The target is Skp, a periplasmic chaperone for outer membrane proteins, from an unclassified Hydrogenobaculum.

Target sequence: MKNLKKMLKASALAVGLLSVLSASSYAGGFACVDTQEVMQKSTFAESLGKSLNDKVSEIRQKLKSYETELQNLQKEIESKAISKQAKKQKIKEYEDLRLKALEYQQDAQKELQAMQEKAGKEFTEALKNAVTSYAKSHNLEGVFDCNQMLYTGNLDITPSIIKTIDSAHK

Starting nanobody, numbered sequentially along the chain: QVQLQESGGGLVQAGGSLRLSCAASGSTFGINAMGWYRQAPGKQRELVAVITGRSTKYADSVKGRFTISRDNAKNTVYLQMDSLRPEDTAVYYCNAKFQYVADLEYWGQGTQVTVSS

A model of the two together, with the target as the first chain:
């Protein structure tokens, strides 16, 4: 309590401290970042998300292509105009294609998971670096996620962190 | 894959409280909204609460009694359920939706909540 009041007084006196490297007494402070808002609004985060979105679109298109081919083979198998020998051949084609589609789906799911993990690591590193840089330049003792605070007041530095991330990752 | 693991369900008397938790693990980048749905026997699954960033939305039937919250560092969403009623009896499912990919979402396996009269 006493140390916090002294820290707040020194922080209030620090208006000129950002331009001076003297060993003056000052109070540290706290801030918060809404990490979901950073993810939602950062253009760097958007660029990571675009790669994921493009990959999902590719996967969906390929799976739909498999689905269409399987439906066409099913119609041919059910046709009265097809010989017994030709039907047997179409059933084999159907089963071979079904297995191929399953393998593709499994491989695509693994690739998407790896891409999501990589994007998550890159975003987390960018966020941590931006918060650390901001905290050091503003003599902050700590930074919380805003949604862990009962009251944030004017401690929210989310816009500054978004700007820092996006400037660093053009 | 994102895996969603619910916990905290159980049997409770009417007027009681439960706290549900849902932890997301795996590749969680891009999760925008997390929330809770419930499905009573013979009924369709319905929204209970959703949190997007710091914004929350509740079904009318639970407003004032249930509170959703999120710990972004742990990728965990919570549902505090107070003043429970027998009609709150259902399987509660955690849901997570991605911001960047249309219709990409994940579901937990569900946790049973039973409110006895």
């Amino acid at each position: 309590m006493k140390n916090l009041k002294k820290m707040l007084k020194a922080s209030a006196l620090a208006v000129g401290l950002l331009s001076v490297l003297s060993a003056s007494s000052y109070a540290g402070g706290f801030a918060c970042v809404d990490t979901q808002e950073v993810m939602q609004k950062s253009t760097f985060a958007e660029s990571l998300g675009k790669s994921l979105n493009d990959k999902v679109s590719e996967i969906r298109q390929k799976l739909k292509s498999y689905e269409t081919e399987l439906q066409n083979l099913q119609k041919e198998i059910e046709s009265k105009a097809i010989s017994k020998q030709a039907k047997k051949q179409k059933i084999k084609e159907y089963e071979d294609l079904r297995l191929k589609a399953l393998e593709y789906q499994q491989d695509a799911q693994k690739e998407l998971q790896a891409m999501q993990e990589k994007a998550g690591k890159e975003f987390t590193e960018a966020l941590k670096n931006a918060v650390t840089s901001y905290a050091k330049s503003h003599n902050l003792e700590g930074v919380f996620d805003c949604n862990q605070m009962l009251y944030t007041g004017n401690l929210d530095i989310t816009p500054s962190i978004i700007k820092t991330i996006d400037s660093a990752h053009k | 894959q994102v895996q969603l693991q619910e916990s905290g369900g159980g049997l409770v008397q009417a007027g009681g409280s439960l706290r549900l938790s849902c932890a997301a693990s795996g590749s969680t980048f891009g999760i925008n909204a997390m929330g809770w749905y419930r499905q009573a026997p013979g009924k369709q699954r319905e929204l209970v609460a959703v949190i997007t960033g710091r914004s929350t939305k509740y079904a009318d039937s639970v407003k004032g009694r249930f509170t959703i919250s999120r710990d972004n560092a742990k990728n965990t969403v919570y549902l505090q359920m107070d003043s429970l009623r027998p009609e709150d009896t259902a399987v509660y499912y955690c849901n997570a939706k991605f911001q960047y990919v249309a219709d990409l979402e994940y579901w937990g396996q569900g946790t049973q909540v039973t409110v006895s009269s």

All structures and binding changes here are computer predictions, and none was measured in the lab.

## Mutant 1

If the nanobody carried Gly30Glu/Val101Phe, would its predicted grip on Skp loosen? Yes, greatly, with no reliable bound arrangement emerging. In the starting design, Gly30 in CDR1 only grazes Skp's Met39, while Val101 in CDR3 rests against Skp's Asn53 and Val56. Glutamate brings a charge near a nonpolar side chain, and phenylalanine needs much more room than valine. Either could be responsible, and the starting design remains the current lead.

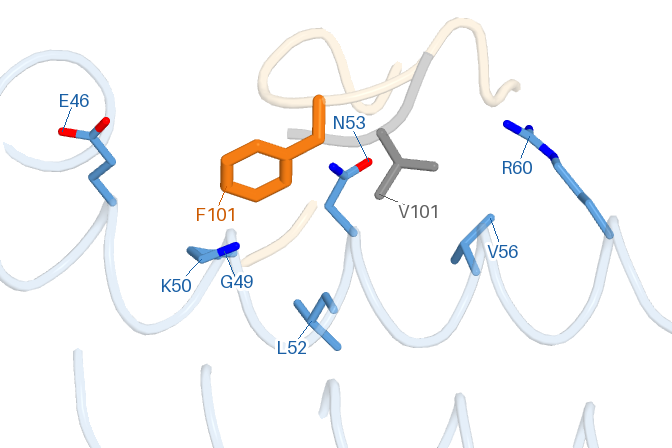
Val101Phe laid onto the earlier pose near Skp's Asn53 and Val56, with the old side chain gray, the new one orange and target residues blue. Each close-up shows one of several predicted models, with close polar atoms joined by dashes; the discussion ignores those that don't recur across predictions.

## Mutant 2

Is Ile31Val/Arg54Tyr likely to hurt the interaction? Yes, it is predicted to hurt badly, leaving no credible complex, and it is dropped. Ile31 in CDR1 hydrogen-bonds to Skp's Gln36 through its backbone, which valine could also do. Arg54 in CDR2 forms salt bridges with Skp's Asp34, Glu37 and Asp156. Neutral tyrosine cannot pair with this acidic cluster, so the lost charge is the likelier cause, though the mutations are not tested apart.

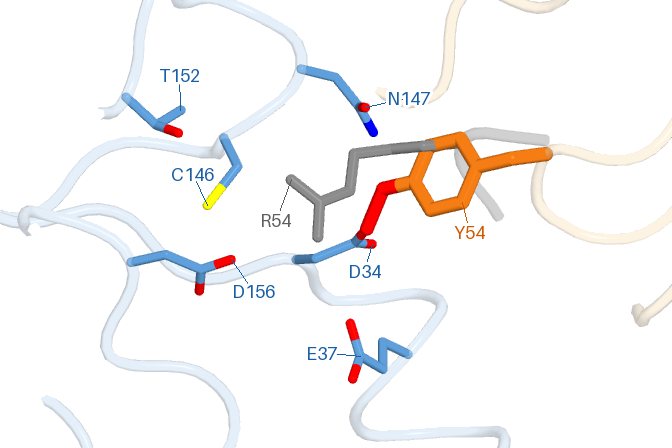
Arg54Tyr beside Skp's Asp34, Glu37 and Asp156.

## Mutant 3

What is the predicted consequence of Thr52Ser/Asp103Thr? Decline, and a steep one: the nanobody cannot be placed with confidence, so the current lead stays. Thr52 in CDR2 only brushes Skp's Gln40, and Asp103 in CDR3 only brushes Skp's Arg60. Removing a negative charge near that arginine may matter, but such light contacts do not explain so large a loss.

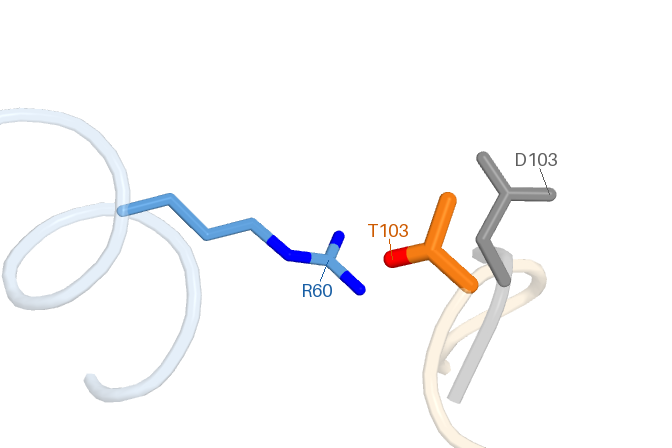
Asp103Thr laid onto the earlier pose near Skp's Arg60.

## Mutant 4

What effect is Asn32Gly expected to have? It is expected to enhance binding, and this mutant becomes the current lead. Asn32 in CDR1 hydrogen-bonds to Skp's Gln40, whereas glycine makes only faint contact with Skp's Gln36, Met39 and Gln40. Meanwhile the nanobody's framework Arg70 gains a hydrogen bond to Skp's Gln36. Removing the side chain may let the loop settle more comfortably against this helix, which could be worth more than the bond given up.

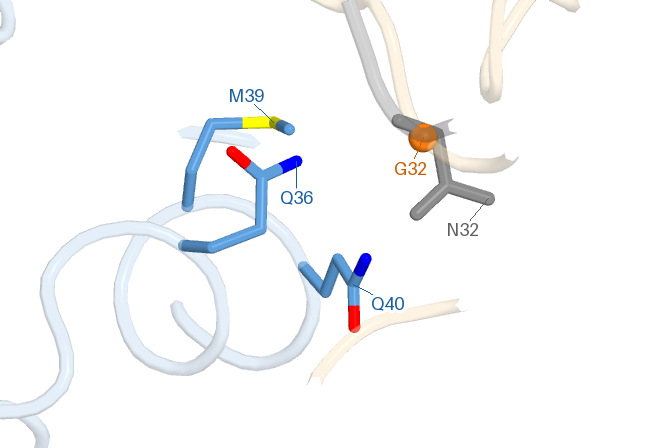
Asn32Gly beside Skp's Gln36, Met39 and Gln40.

## Mutant 5

What is the modelled binding outcome of Gln99His/Tyr100Phe? An improvement, and both CDR3 mutations join the current lead. Gln99 lies against Skp's Gln40 and hydrogen-bonds to its backbone, while histidine packs against both Met39 and Gln40 without that bond. Phe100 keeps tyrosine's contacts with Skp's Met39, Ala45, Glu46 and Gly49 but gives up a hydrogen bond to the Met39 backbone. The nanobody's Arg70 also loses its new bond to Skp's Gln36. Close packing may matter more here than hydrogen bonding, though neither mutation can be credited alone.

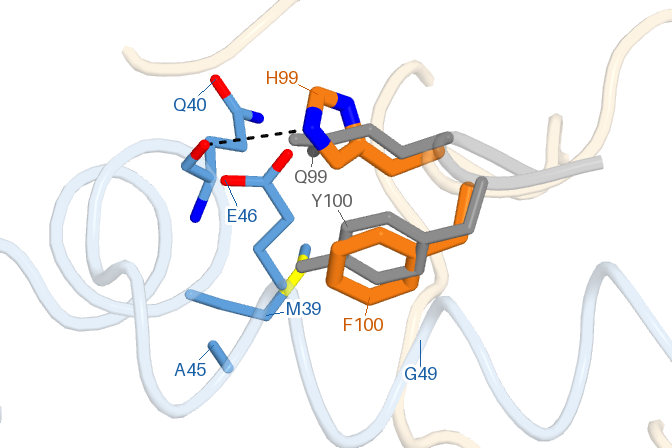
Gln99His and Tyr100Phe against Skp's Met39, Gln40, Ala45, Glu46 and Gly49.

## Mutant 6

Would Phe98Met/Tyr106Glu lose grip on Skp? Yes, its predicted grip loosens sharply, no dependable pose is found, and the current lead is unchanged. In CDR3, Phe98 leans on Skp's Leu52, and Tyr106 just reaches Skp's Gln116. Methionine is still hydrophobic and the tyrosine contact is marginal, so the contacts offer little explanation. Replacing both rings at once might alter the loop's shape.

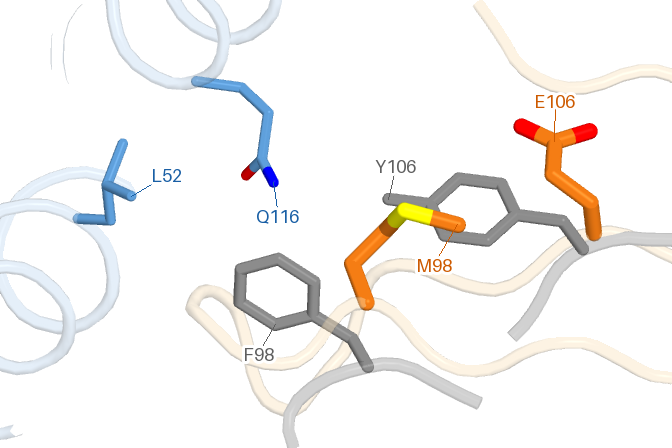
Phe98Met and Tyr106Glu near Skp's Leu52 and Gln116.

## Mutant 7

Should Phe29Leu/Gly30Asp be expected to harm the interaction? Yes, severely; the prediction yields no convincing complex, and the pair is discarded. Phe29 in CDR1 fills a hydrophobic pocket lined by Skp's Met39, Leu48, Leu52, Ala119, Gly120 and Phe123. Leucine is smaller and may fill it poorly. Aspartate, like glutamate in mutant 1, puts a charge in place of the nanobody's Gly30 near Skp's Met39, so both mutations are suspects.

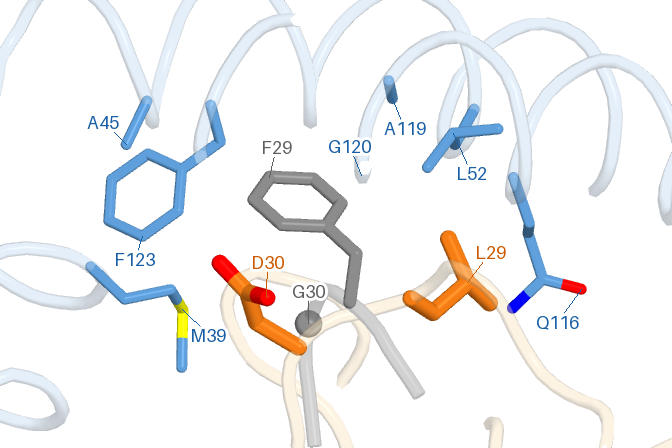
Phe29Leu and Gly30Asp laid onto the earlier pose near Skp's Met39, Leu52, Ala119, Gly120 and Phe123.

## Mutant 8

Which word sums up the computed effect of Gly32Tyr/Phe98Val? Decline. It is a large one, with no trustworthy binding mode, and neither mutation is kept. The nanobody's Gly32 lies close to Skp's Gln36, Met39 and Gln40, and since removing asparagine there helped, a bulky tyrosine plausibly crowds the helix. Valine at nanobody position 98 also has less reach toward Skp's Leu52 than phenylalanine, although its share of the loss is unknown.

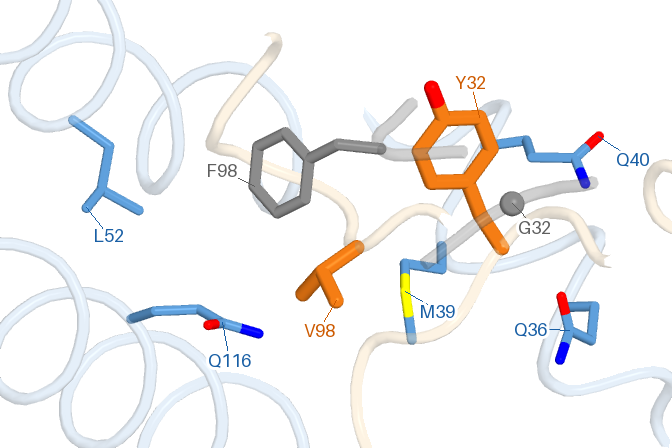
Gly32Tyr and Phe98Val near Skp's Gln36, Met39, Gln40 and Leu52.

## Mutant 9

Briefly, what should Gly30Leu/Gly53Trp do to binding? It is expected to diminish binding greatly, with no well-defined complex, so the current lead stands. Gly30 in CDR1 skims Skp's Met39, and Gly53 in CDR2 skims Skp's Gln36 and Gln40. Glycine allows close approach and backbone angles that larger residues resist, so these light contacts need not mean spare room. Nanobody position 30 has now fared badly with charged and nonpolar replacements alike, though always alongside another mutation.

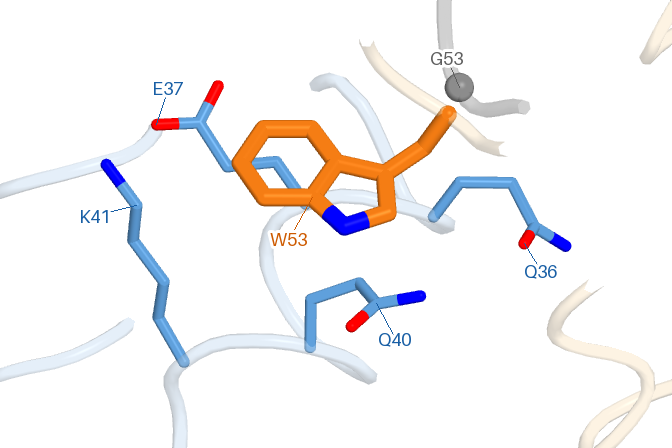
Gly53Trp beside Skp's Gln36, Glu37, Gln40 and Lys41.

## Mutant 10

How does predicted binding respond to His99Tyr/Phe100Leu? With a large reduction: the pose becomes uncertain, and the mutant is set aside. The nanobody's His99 sits against Skp's Met39 and Gln40, and its Phe100 covers Skp's Met39, Ala45, Glu46 and Gly49. Small alanine and glycine residues leave a helix surface that suits a flat ring, which branched leucine may match poorly. Tyrosine could also be too long for the space histidine occupies.

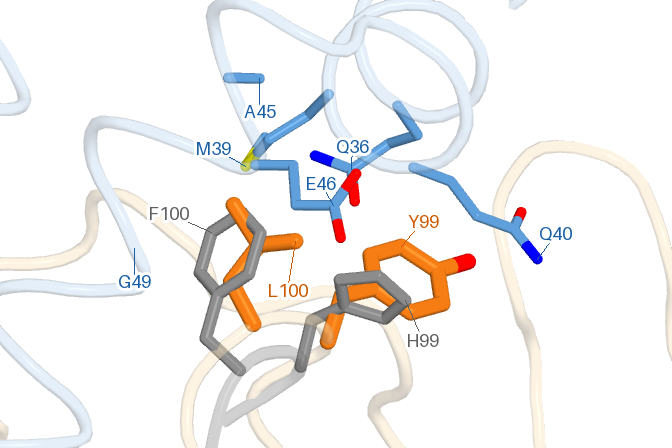
His99Tyr and Phe100Leu near Skp's Met39, Gln40, Ala45, Glu46 and Gly49.

## Mutant 11

If Thr52Ser/Phe98Asn/Ala102Asp were made, would the modelled grip weaken? No, it would tighten, and all three mutations enter the current lead. The nanobody's Ser52 brushes Skp's Gln40 just as threonine does. Asn98 gives up phenylalanine's contact with Skp's Leu52 and only grazes Gln116, while the nanobody's Val101 now reaches Leu52. Asp102 keeps alanine's backbone hydrogen bond to Skp's Arg60 and adds one to Asn53, and the nanobody's Phe29 gains a backbone bond to Skp's Gln116.

The loops seem to reseat, though no single mutation can claim the gain. Evidently Phe98 is dispensable in this setting, and serine is tolerated at nanobody position 52, which casts more suspicion on Asp103Thr in mutant 3.

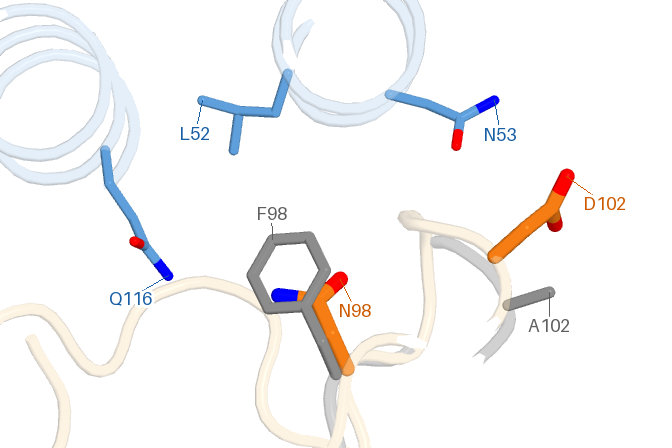
Ala102Asp and Phe98Asn near Skp's Leu52, Asn53 and Gln116.

## Mutant 12

Is Gly32Asn/His99Leu/Asp103Gly likely to weaken the interaction? Yes, it is predicted to, so the current lead is retained. The restored Asn32 hydrogen-bonds to Skp's Gln36 and Gln40, which glycine only grazes, but the nanobody's Ile31 loses its backbone bond to Gln36. Leu99 packs on Skp's Met39 and Gln40 but lacks the bond to the Gln40 backbone that His99 makes in the current lead. Gly103 loses aspartate's backbone bond to Skp's Arg60. The result fits the earlier preference for glycine at nanobody position 32, but any of the three could contribute.

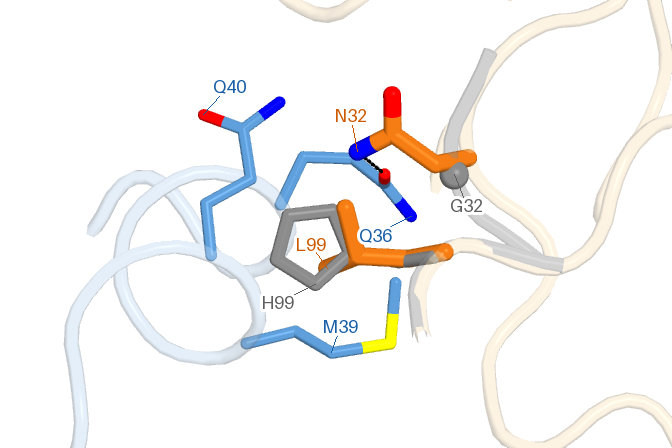
Gly32Asn and His99Leu beside Skp's Gln36, Met39 and Gln40.

## Mutant 13

What verdict describes predicted binding after Phe100Asp/Asp102Asn/Leu104Phe? Decline, so marked that no reliable pose remains, and these CDR3 mutations are left behind. Aspartate removes the Phe100 ring from Skp's Met39, Ala45 and Gly49 and puts a negative charge near Skp's Glu46, making it the most plausible cause. Asn102 could in principle keep the backbone bonds to Skp's Asn53 and Arg60. Leu104 only grazes that arginine, so the effect of enlarging it is unclear.

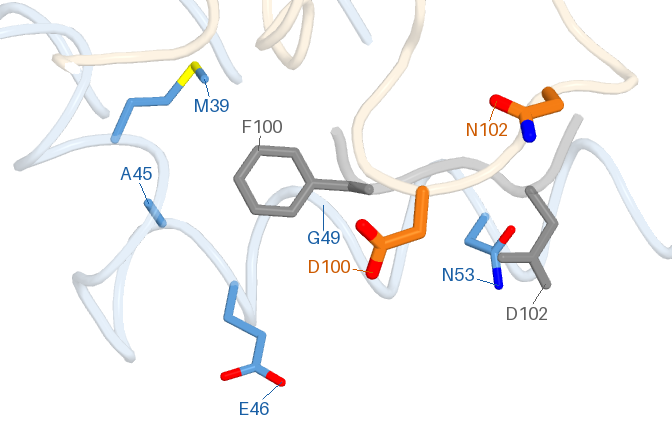
Phe100Asp and Asp102Asn laid onto the earlier pose near Skp's Met39, Ala45, Glu46, Gly49 and Asn53.

## Mutant 14

What is the expected effect of Phe29Ala? It is expected to diminish binding greatly, and it is not adopted. The nanobody's Phe29 nestles among Skp's Leu48, Leu52, Ala119, Gly120 and Phe123, with a backbone bond to Gln116, whereas alanine touches only Gly120. The nanobody's Ser27 also loses its hold on Skp's Gln116. Its Phe100 leaves Skp's Glu46 for Leu48 and Leu52, and its His99 gains a bond to the backbone of Skp's Met39, but these shifts do not compensate. This single mutation points to the Phe29 ring as an anchor, consistent with mutant 7.

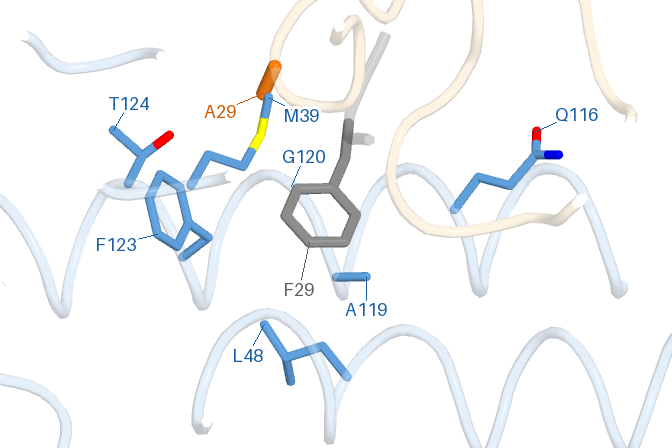
Phe29Ala among Skp's Met39, Leu48, Gln116, Ala119, Gly120 and Phe123.

## Mutant 15

What binding outcome is computed for Ile31Thr? No meaningful shift, so the current lead keeps isoleucine. Both residues hydrogen-bond to Skp's Gln36 through the nanobody backbone, which probably explains why a polar side chain serves as well as a hydrophobic one. This tolerance supports Arg54Tyr as the main problem in mutant 2.

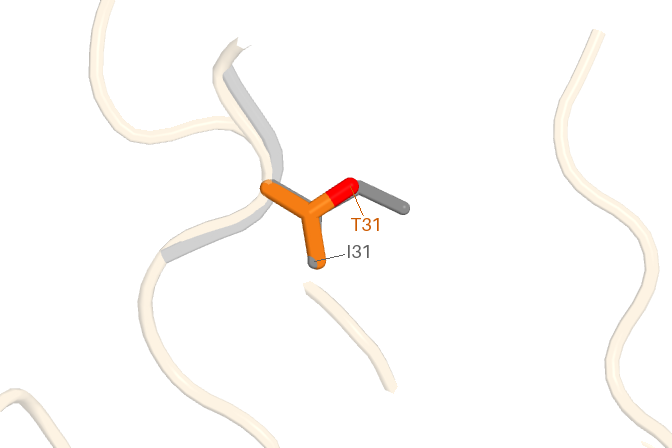
Ile31Thr, with no Skp residue close enough to be drawn.

## Mutant 16

Would Asp102Thr lose grip on the target? No, its predicted grip stays about the same, and the current lead keeps aspartate. Threonine makes the same backbone hydrogen bonds to Skp's Asn53 and Arg60. A negative charge therefore seems unnecessary at this nanobody position, despite the nearby arginine.

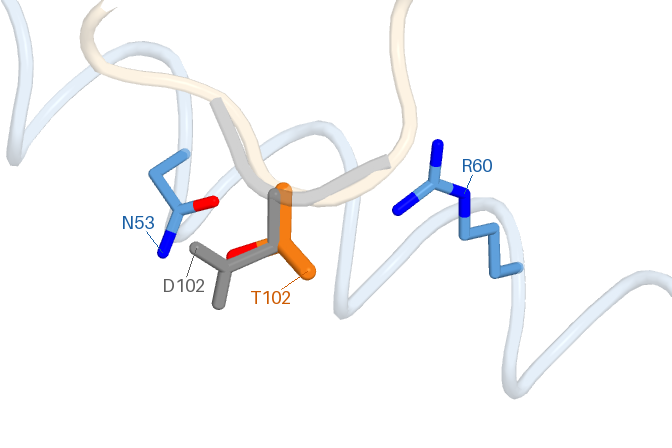
Asp102Thr beside Skp's Asn53 and Arg60.

## The resulting design

The best design is mutant 11, which carries Asn32Gly/Thr52Ser/Phe98Asn/Gln99His/Tyr100Phe/Ala102Asp. It has a confidently modelled interface and is predicted to bind far better than the starting nanobody.

Final sequence: QVQLQESGGGLVQAGGSLRLSCAASGSTFGIGAMGWYRQAPGKQRELVAVISGRSTKYADSVKGRFTISRDNAKNTVYLQMDSLRPEDTAVYYCNAKNHFVDDLEYWGQGTQVTVSS

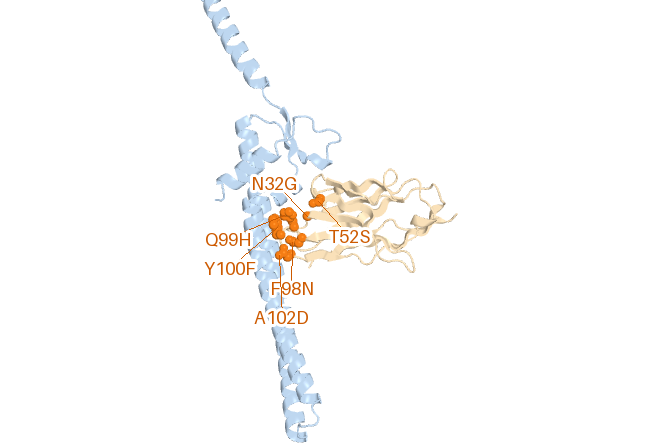
The whole final complex, with Skp pale blue, the nanobody pale orange and the side chains that differ from the start as orange spheres.

## What Skp wants from a binder

The predictions most clearly favor a large hydrophobic ring at nanobody position 29, filling the pocket around Skp's Leu48, Leu52 and Phe123. With less direct evidence, they favor a second ring at position 100, over Skp's Ala45 and Gly49, and arginine at position 54, facing Skp's Asp34, Glu37 and Asp156. The nanobody's His99 and Val101 extend the packing, and its framework Arg70 and Asn72, never varied, hydrogen-bond around Skp's Asp145 and Asn147.

Glycine is favored at nanobody position 32 and is the cautious choice at 30 and 53. Positions 31 and 102 bond through their backbones and both accept threonine. Position 103 also bonds through its backbone, but aspartate is safer there, since both mutants that replace it fare worse. The changes to avoid, by these predictions, are shrinking either ring, neutralizing Arg54, putting an acid near Skp's Met39 or Glu46, and adding bulk where the loops pass close to Skp's Gln36 and Gln40.